# Design review of a minibinder against a bacterial transcriptional regulator

Target, a bacterial transcriptional regulator or one domain of it: MPLTRAFKETVMARVKSDRQFRHSLLREGVECLLSGDLDAGKLVLRDFIKATVGFSALSKAVKIPEKSLIRMFGPSGNPQAKKLFRVVAFLQRGEGIRFEVKPRKAA

Starting binder, 67 residues: DKKKAIIKINPDKNIIVDAYDKNGKLLERLTTKIDEYFSEPPSEGIRLIIIIAKQLFKDFEVIIIYV

Folding the sequences together gives this model.
């Protein structure tokens, strides 16, 4: 019998337990940003942060107040580029990965 | 022949993601309400759920149905 589960809880658990999924979610957040979709990108990154490092530890690592980080990645957040990419760089380093950017023709 | 994940977007803001194996057997069902995940605007919540669901079910054919 298939289990009915909450979507959000499944996502958060999968981020913690599945390295490939975790890295693909981080990539998706970055790709949204590169496409100009800040709203989607910041919210995907918010879910990633909450499931991994957490905002308290992130705050200490990137030297940005915790409340500011939470606001930046919330639905109404409009982060400054310098702060946003400082966070993105830290998240990549924490996962031991470096994303490559390859141009593709746009539709 | 392929596994399928069907994302059903209902007018009452319920979203159901049903994952099927290649034989049409339901493997799992994920549910959410847009308000519980995202409050504004509703189109952003739907968009984010679709983005994340596509990553969850990367090996599946993803089909989106607006009910």
């Amino acid at each position: 019998m298939p289990l009915t589960r909450a979507f959000k809880e499944t996502v958060m658990a999968r981020v913690k337990s599945d390295r490939q999924f975790r890295h693909s979610l981080l990539r998706e957040g970055v790709e949204c940003l590169l496409s100009g979709d800040l709203d989607a990108g910041k919210l995907v990154l918010r879910d990633f942060i909450k499931a991994t490092v957490g905002f308290s530890a992130l705050s200490k690592a990137v030297k940005i107040p915790e409340k500011s980080l939470i606001r930046m990645f919330g639905p109404s957040g409009n982060p400054q580029a310098k702060k946003l990419f400082r966070v993105v760089a830290f998240l990549q380093r924490g996962e031991g990965i470096r994303f490559e950017v390859k141009p593709r023709k746009a539709a | 022949d392929k596994k399928k994940a069907i994302i059903k977007i209902n007018p009452d803001k319920n979203i159901i993601v049903d994952a099927y194996d290649k034989n049409g057997k339901l493997l799992e069902r994920l549910t959410t309400k847009i308000d519980e995940y995202f409050s504004e605007p509703p189109s952003e919540g739907i968009r984010l759920i679709i983005i994340i669901a596509k990553q969850l079910f990367k090996d599946f054919e993803v089909i989106i149905i607006y009910v």

The site had two adjoining parts. The binder's third strand paired with the target's N-terminal segment, through backbone hydrogen bonds from Arg29 and Thr31 to target Leu3, Arg5 and Phe7. The binder's helix lay against the target's helices, meeting nonpolar Val11, Phe21, Leu43 and Val44 beside acidic Glu28, Asp37 and Asp39. Between these parts, side chains from the binder's strand, loop and helix surrounded target Phe7.

All structures and binding changes here were computed from modelled interfaces, and none was measured. Residues below belong to the binder unless assigned to the target.

## 1. Thr31Val + Ile52Leu

The Thr31Val + Ile52Leu variant had predicted binding on par with the starting binder, which remained the working design. Val31 kept the strand pairing, which used only backbone atoms. In the helix, leucine met target Phe7 and Val11 as the similarly sized isoleucine had.

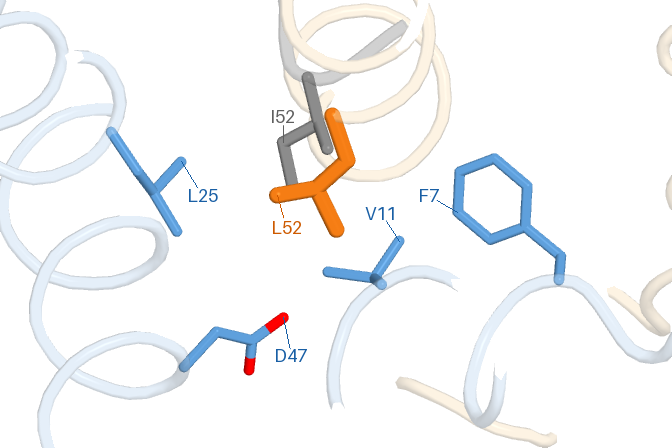
Ile52Leu is shown with the old side chain in gray, the new one in orange, and target Phe7, Val11, Leu25 and Asp47 in blue. Each close-up shows one of several predicted models, with close polar atoms joined by dashes; some don't hold up in repeat predictions, and the text doesn't count them.

## 2. Leu30Glu + Thr31Ser + Leu56Trp

Carrying Leu30Glu + Thr31Ser + Leu56Trp, the binder was predicted to attach far less firmly, and the mutations were dropped. Leu30 had rested against target Arg5, Phe7 and Thr10, and Leu56 against target Arg14 and Phe21. The variant could not be placed reliably, so a buried charge at 30 and crowding at 56 were only possible explanations.

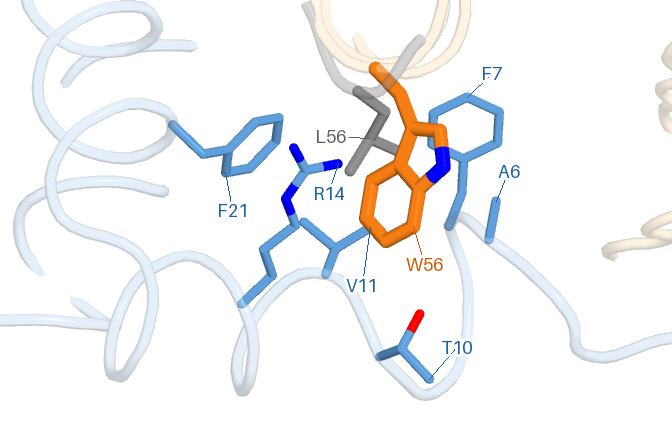
Leu56Trp is shown with target Phe7, Val11, Arg14 and Phe21.

## 3. Leu27Phe + Arg29Leu + Leu48Phe

The Leu27Phe + Arg29Leu + Leu48Phe form gripped the target less tightly in the prediction and was set aside. On the strand, Phe27 gained a backbone hydrogen bond to target Leu3, and Leu29 kept arginine's pairing. In the helix, Phe48 still met target Leu43 and Val44. These contacts did not explain the decline.

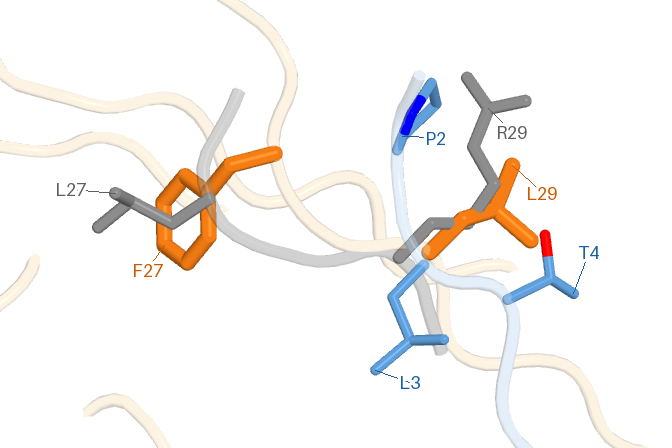
Arg29Leu + Leu27Phe is shown with target Pro2, Leu3 and Thr4.

## 4. Thr32Ile + Phe38Val + Leu56Ile

Following Thr32Ile + Phe38Val + Leu56Ile, predicted binding was greatly reduced, so the working design stood. Shortening loop residue 38 removed its contact with target Leu43. Ile32 still touched target Phe7, while Ile56 met target Phe7 and Phe21 and kept its backbone bond to target Arg14. Isoleucine's branching near the backbone may have suited the helix poorly, but no mutation was isolated.

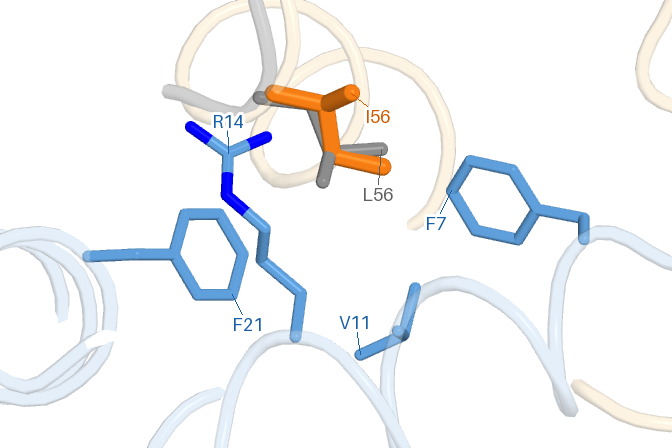
Leu56Ile is shown with target Phe7, Val11, Arg14 and Phe21.

## 5. Arg29Gly + Leu30Lys + Glu44Gln

For Arg29Gly + Leu30Lys + Glu44Gln, the computed binding verdict was strongly unfavorable, and nothing was kept. Gly29 lost the backbone bond to target Leu3, and Lys30 lost contact with target Arg5 while staying beside target Phe7. A more flexible strand and a charge near that ring plausibly outweighed the change at 44, where a hydrogen bond to target Asp39 replaced a close approach of like charges.

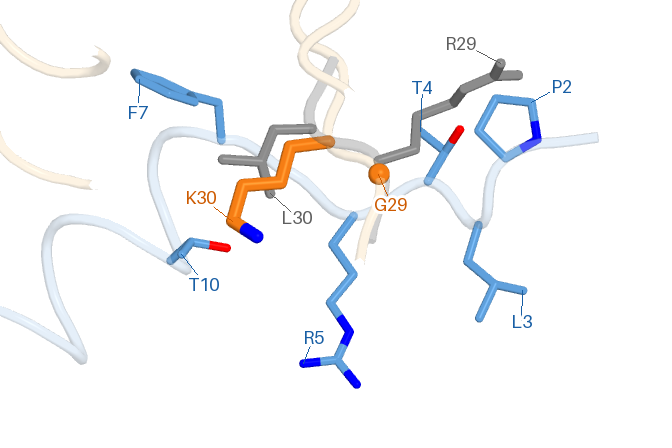
Leu30Lys + Arg29Gly is shown with target Leu3, Arg5, Phe7 and Thr10.

## 6. Thr31Tyr + Thr32Trp

The Thr31Tyr + Thr32Trp variant had weaker predicted binding than the working design and was discarded. Tyr31 preserved the strand pairing and added contact along target Thr4, Arg5 and Ala6, while Trp32 met target Phe7 as threonine had. The contacts gave no clear reason for the loss.

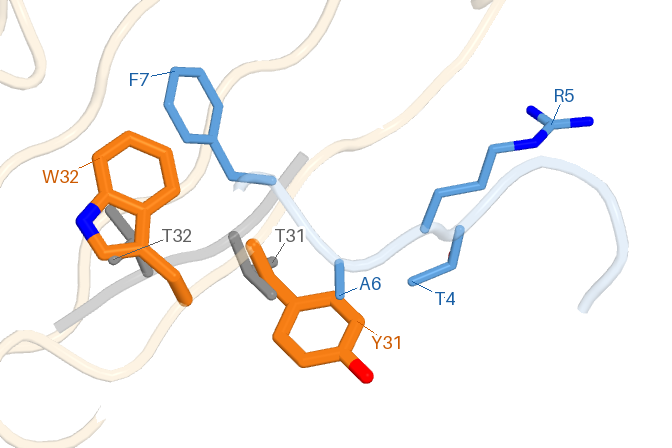
Thr31Tyr + Thr32Trp is shown with target Thr4, Arg5, Ala6 and Phe7.

## 7. Phe38Val + Ile51Tyr + Ile52Tyr

With Phe38Val + Ile51Tyr + Ile52Tyr, the binder was expected to attach about as firmly, leaving the working design unchanged. Residue 38 exchanged target Leu43 for target Pro75. Both tyrosines kept the isoleucines' contacts; Tyr51 added a hydrogen bond to the backbone of target Ser24, and Tyr52 reached target Leu25 and bonded to target Asp47. The cost of taking the hydroxyls out of water may have offset these gains.

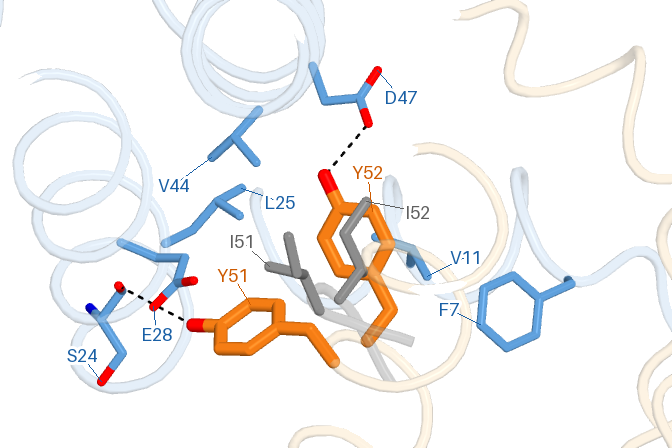
Ile52Tyr + Ile51Tyr is shown with target Phe7, Ser24, Leu25, Glu28 and Asp47.

## 8. Phe38Ala + Gln55Leu

The Phe38Ala + Gln55Leu form was predicted to grip more tightly and became the working design. In the helix, Gln55 had hydrogen-bonded to target Ser24 and Glu28. Leucine gave up those bonds and nestled among target Phe21, Ser24, Leu25 and Glu28, suggesting that this patch suited a nonpolar side chain. Ala38 no longer reached target Leu43, while neighboring Tyr37 gained contact with target Asp47. Either mutation could have contributed.

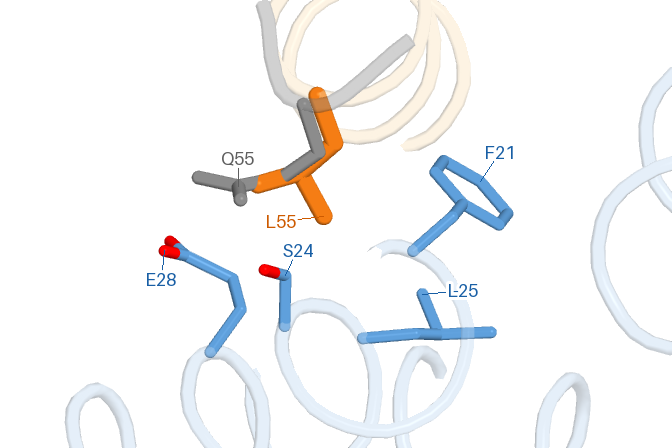
Gln55Leu is shown with target Phe21, Ser24, Leu25 and Glu28.

## 9. Lys8Thr + Pro42Met

After Lys8Thr + Pro42Met, modelled binding was essentially unaltered, and the pair was not adopted. Neither position 8 in the first strand nor position 42 in the helix consistently touched the target before or after, which fitted the result.

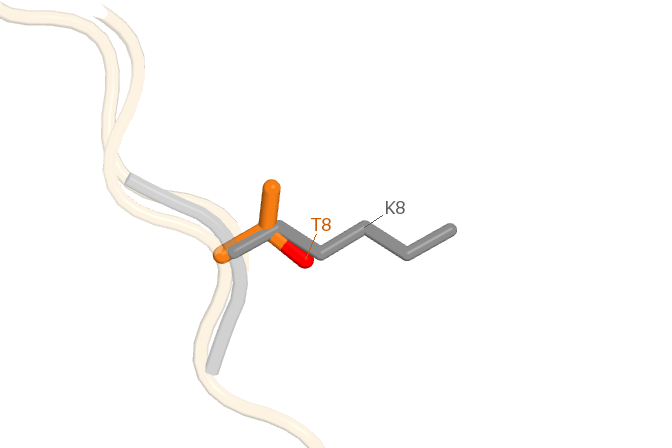
Lys8Thr is shown with no target residue near enough to draw.

## 10. Arg29Val + Leu48Lys + Ile51Leu

The computed verdict on Arg29Val + Leu48Lys + Ile51Leu was neutral, and the working design stayed. Lys48 kept leucine's contacts with target Leu43 and Val44 and formed a salt bridge to target Asp47, but repulsion from nearby target Arg46 may have cancelled the benefit. Val29 lost the backbone bond to target Leu3, and Leu51 remained against target Glu28.

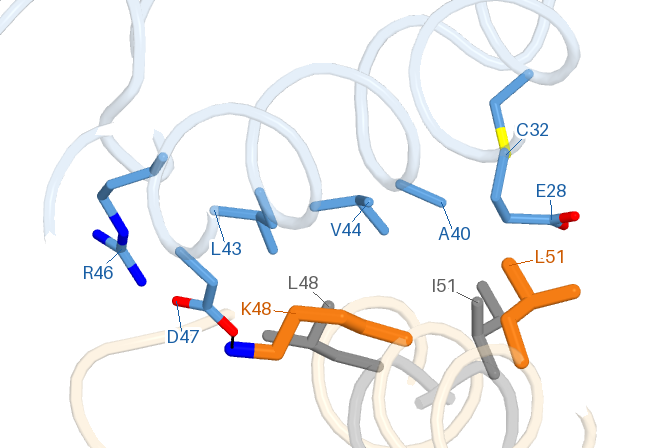
Leu48Lys + Ile51Leu is shown with target Glu28, Leu43, Val44, Arg46 and Asp47.

## 11. Thr31Val + Leu48Val

The Thr31Val + Leu48Val variant roughly matched the working design in predicted binding and did not replace it. Val31 again preserved the strand pairing. The shorter Val48 kept target Leu43 and traded target Val44 for target Ala40, apparently an even exchange of nonpolar contacts.

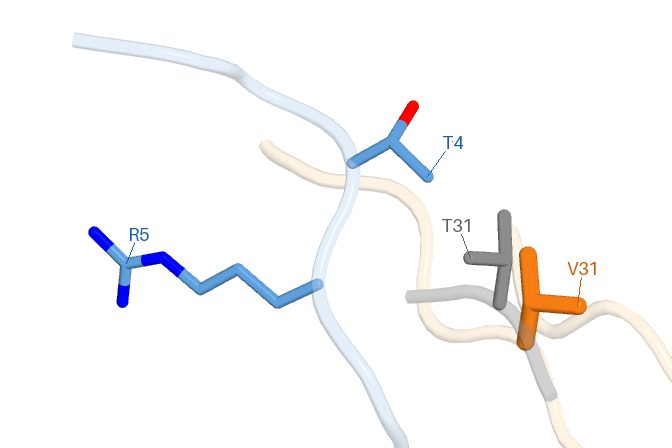
Thr31Val is shown with target Thr4 and Arg5.

## 12. Val17Arg + Tyr37Ile

Carrying Val17Arg + Tyr37Ile, the binder was expected to attach far less firmly, and both mutations were dropped. Val17, in the second strand, had only grazed target Phe7. Tyr37 had lain against target Phe7, Lys8 and Asp47, hydrogen-bonding to the last. No dependable arrangement emerged for the variant; arginine may have disturbed the fold, or losing tyrosine may have uncovered target Phe7.

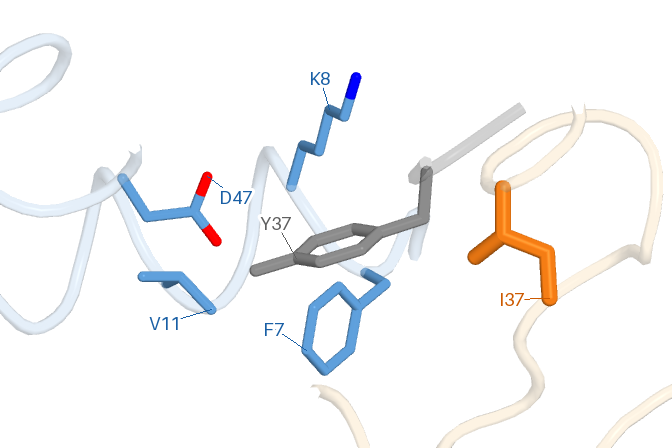
Tyr37Ile is shown with target Phe7, Lys8, Val11 and Asp47.

## 13. Ile49Gln + Ala53Leu

The Ile49Gln + Ala53Leu form had a much looser modelled grip and was rejected. Both original helix residues had lined the pocket for target Phe7. Gln49 scarcely reached the ring, and although Leu53 touched it, Leu30 and Leu56 no longer did. Leu55 also lost target Phe21. Added polarity at 49, added bulk at 53, or both probably distorted the pocket.

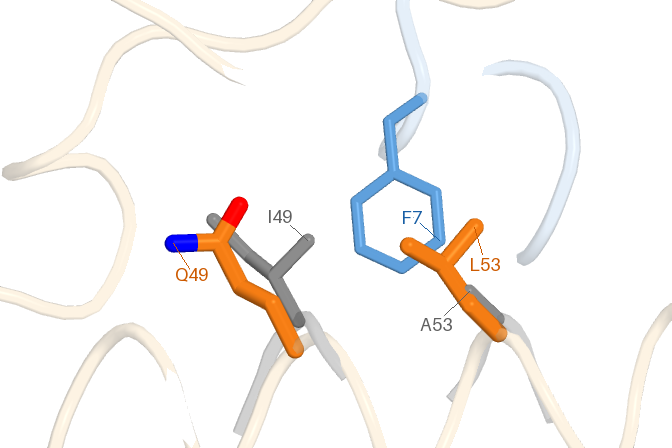
Ala53Leu + Ile49Gln is shown with target Phe7.

## 14. Asn23Asp + Arg47Lys

Following Asn23Asp + Arg47Lys, predicted binding was about the same, and neither mutation was kept. Loop residue 23 made no lasting target contact in either form. Lys47 reproduced arginine's salt bridge to target Asp37, suggesting that either positive side chain could serve.

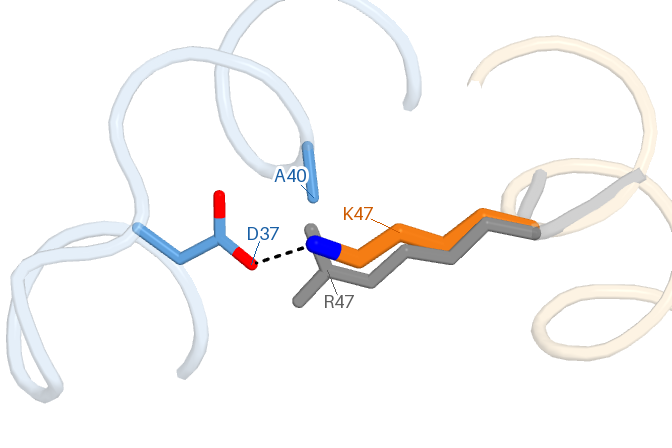
Arg47Lys is shown with target Asp37 and Ala40.

## 15. Leu26Trp + Arg29Thr + Ile49Met

For Leu26Trp + Arg29Thr + Ile49Met, the predicted binding verdict was unfavorable, so the working design stood. Loop residue 26 shifted from target Pro2 to target Leu3, Thr29 kept the strand pairing, and Met49 still met target Phe7. However, Tyr37 lost its contact with target Lys8 and its hydrogen bond to target Asp47, possibly reflecting a costly rearrangement around the pocket.

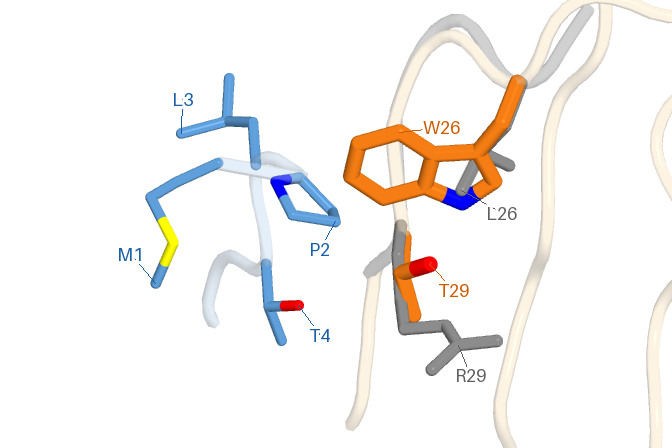
Arg29Thr + Leu26Trp is shown with target Met1, Pro2, Leu3 and Thr4.

## 16. Arg29Met + Ala53Lys

The Arg29Met + Ala53Lys variant had far weaker predicted binding than the working design and was discarded. Its placement was too uncertain to give new contacts. Arg29 had paired with the target through its backbone, which methionine could also do, whereas Ala53 had directly faced target Phe7. The long, charged lysine was therefore the likelier cause, though it was not tested alone.

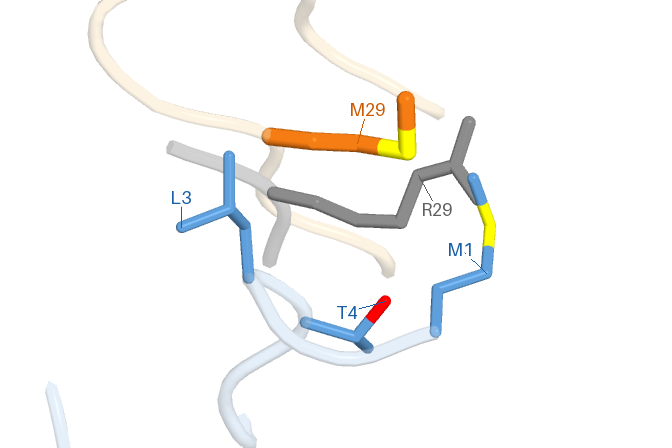
Arg29Met is shown with target Met1, Leu3 and Thr4.

## 17. Glu40Gly + Glu44Leu + Leu48Val

With Glu40Gly + Glu44Leu + Leu48Val, the binder was predicted to attach more firmly, and this became the working design. Glu44 had placed a negative charge near target Asp39; leucine instead lay against target Asp39, Ala40 and Leu43. Val48 shifted from target Val44 to target Ala40, and loop residue 40 lost a glancing contact with target Pro75. Replacing repulsion with nonpolar contact was a plausible reason, especially as Leu48Val had appeared in a neutral step, but the contributions were not separated.

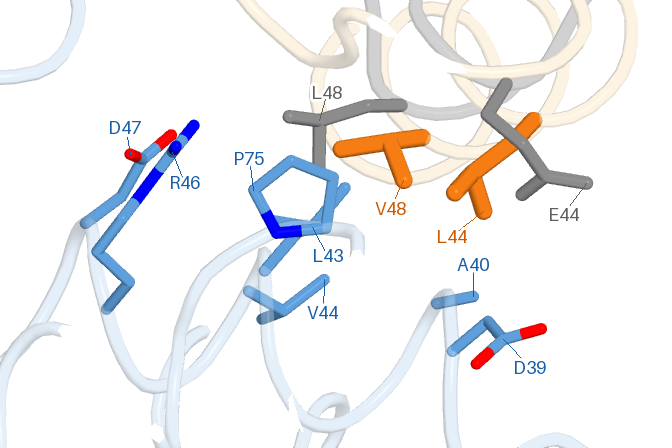
Leu48Val + Glu44Leu is shown with target Asp39, Ala40, Leu43 and Val44.

## 18. Arg47Lys + Ile52Glu + Leu55Glu

The Arg47Lys + Ile52Glu + Leu55Glu form was modelled to grip less tightly and was not adopted. Lys47 kept the salt bridge to target Asp37. Glu52 lost target Val11 and sat near target Asp47, while Glu55 lost target Phe21 and Leu25 and sat near target Glu28. Leu56 also lost its backbone bond to target Arg14. Repulsion between acids and reduced nonpolar contact probably both mattered.

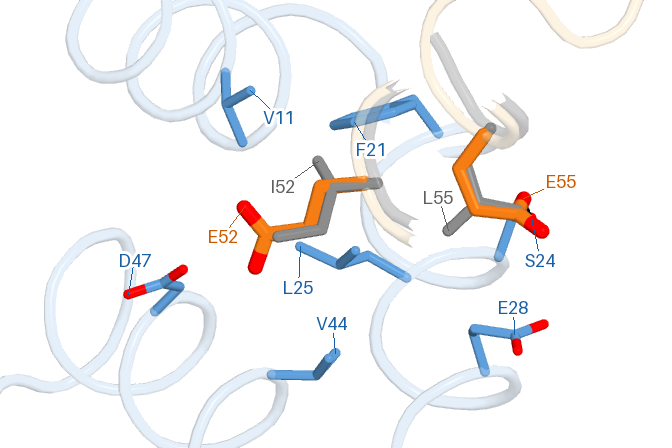
Ile52Glu + Leu55Glu is shown with target Val11, Phe21, Leu25, Glu28 and Asp47.

## The resulting design and what the target favors

The best design overall came from step 17: DKKKAIIKINPDKNIIVDAYDKNGKLLERLTTKIDEYASGPPSLGIRVIIIIAKLLFKDFEVIIIYV

It carried Phe38Ala + Glu40Gly + Glu44Leu + Leu48Val + Gln55Leu. Its predicted binding was far better than the starting binder's, and its interface was modelled with confidence.

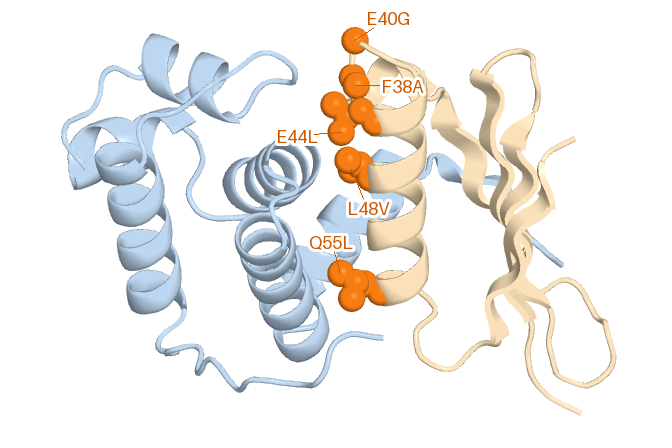
The final complex is shown with the target in pale blue, the binder in pale orange, and side chains that differ from the start as orange spheres.

The predictions favored a close-fitting, largely nonpolar pocket for target Phe7, built from Leu30, Thr32, Tyr37, Ile49, Ile52, Ala53 and Leu56. Every large loss included a mutation in this lining, although always alongside other changes. Position 52 appeared the most tolerant, taking leucine or tyrosine in neutral steps. Beside the pocket, positions 29 and 31 supplied backbone pairing, for which arginine or valine at 29 and threonine or valine at 31 appeared adequate.

Along the helix, the favored combination was leucine at 44 and 55, compact nonpolar residues at 48 and 51, and a positive charge at 47 facing target Asp37. A large side chain at 38 was dispensable. The predictions disfavored designs with a charge at 30, bulk at 53, substitutes for Tyr37, Ile49 or Leu56, or acids at 52 and 55 facing the target's own.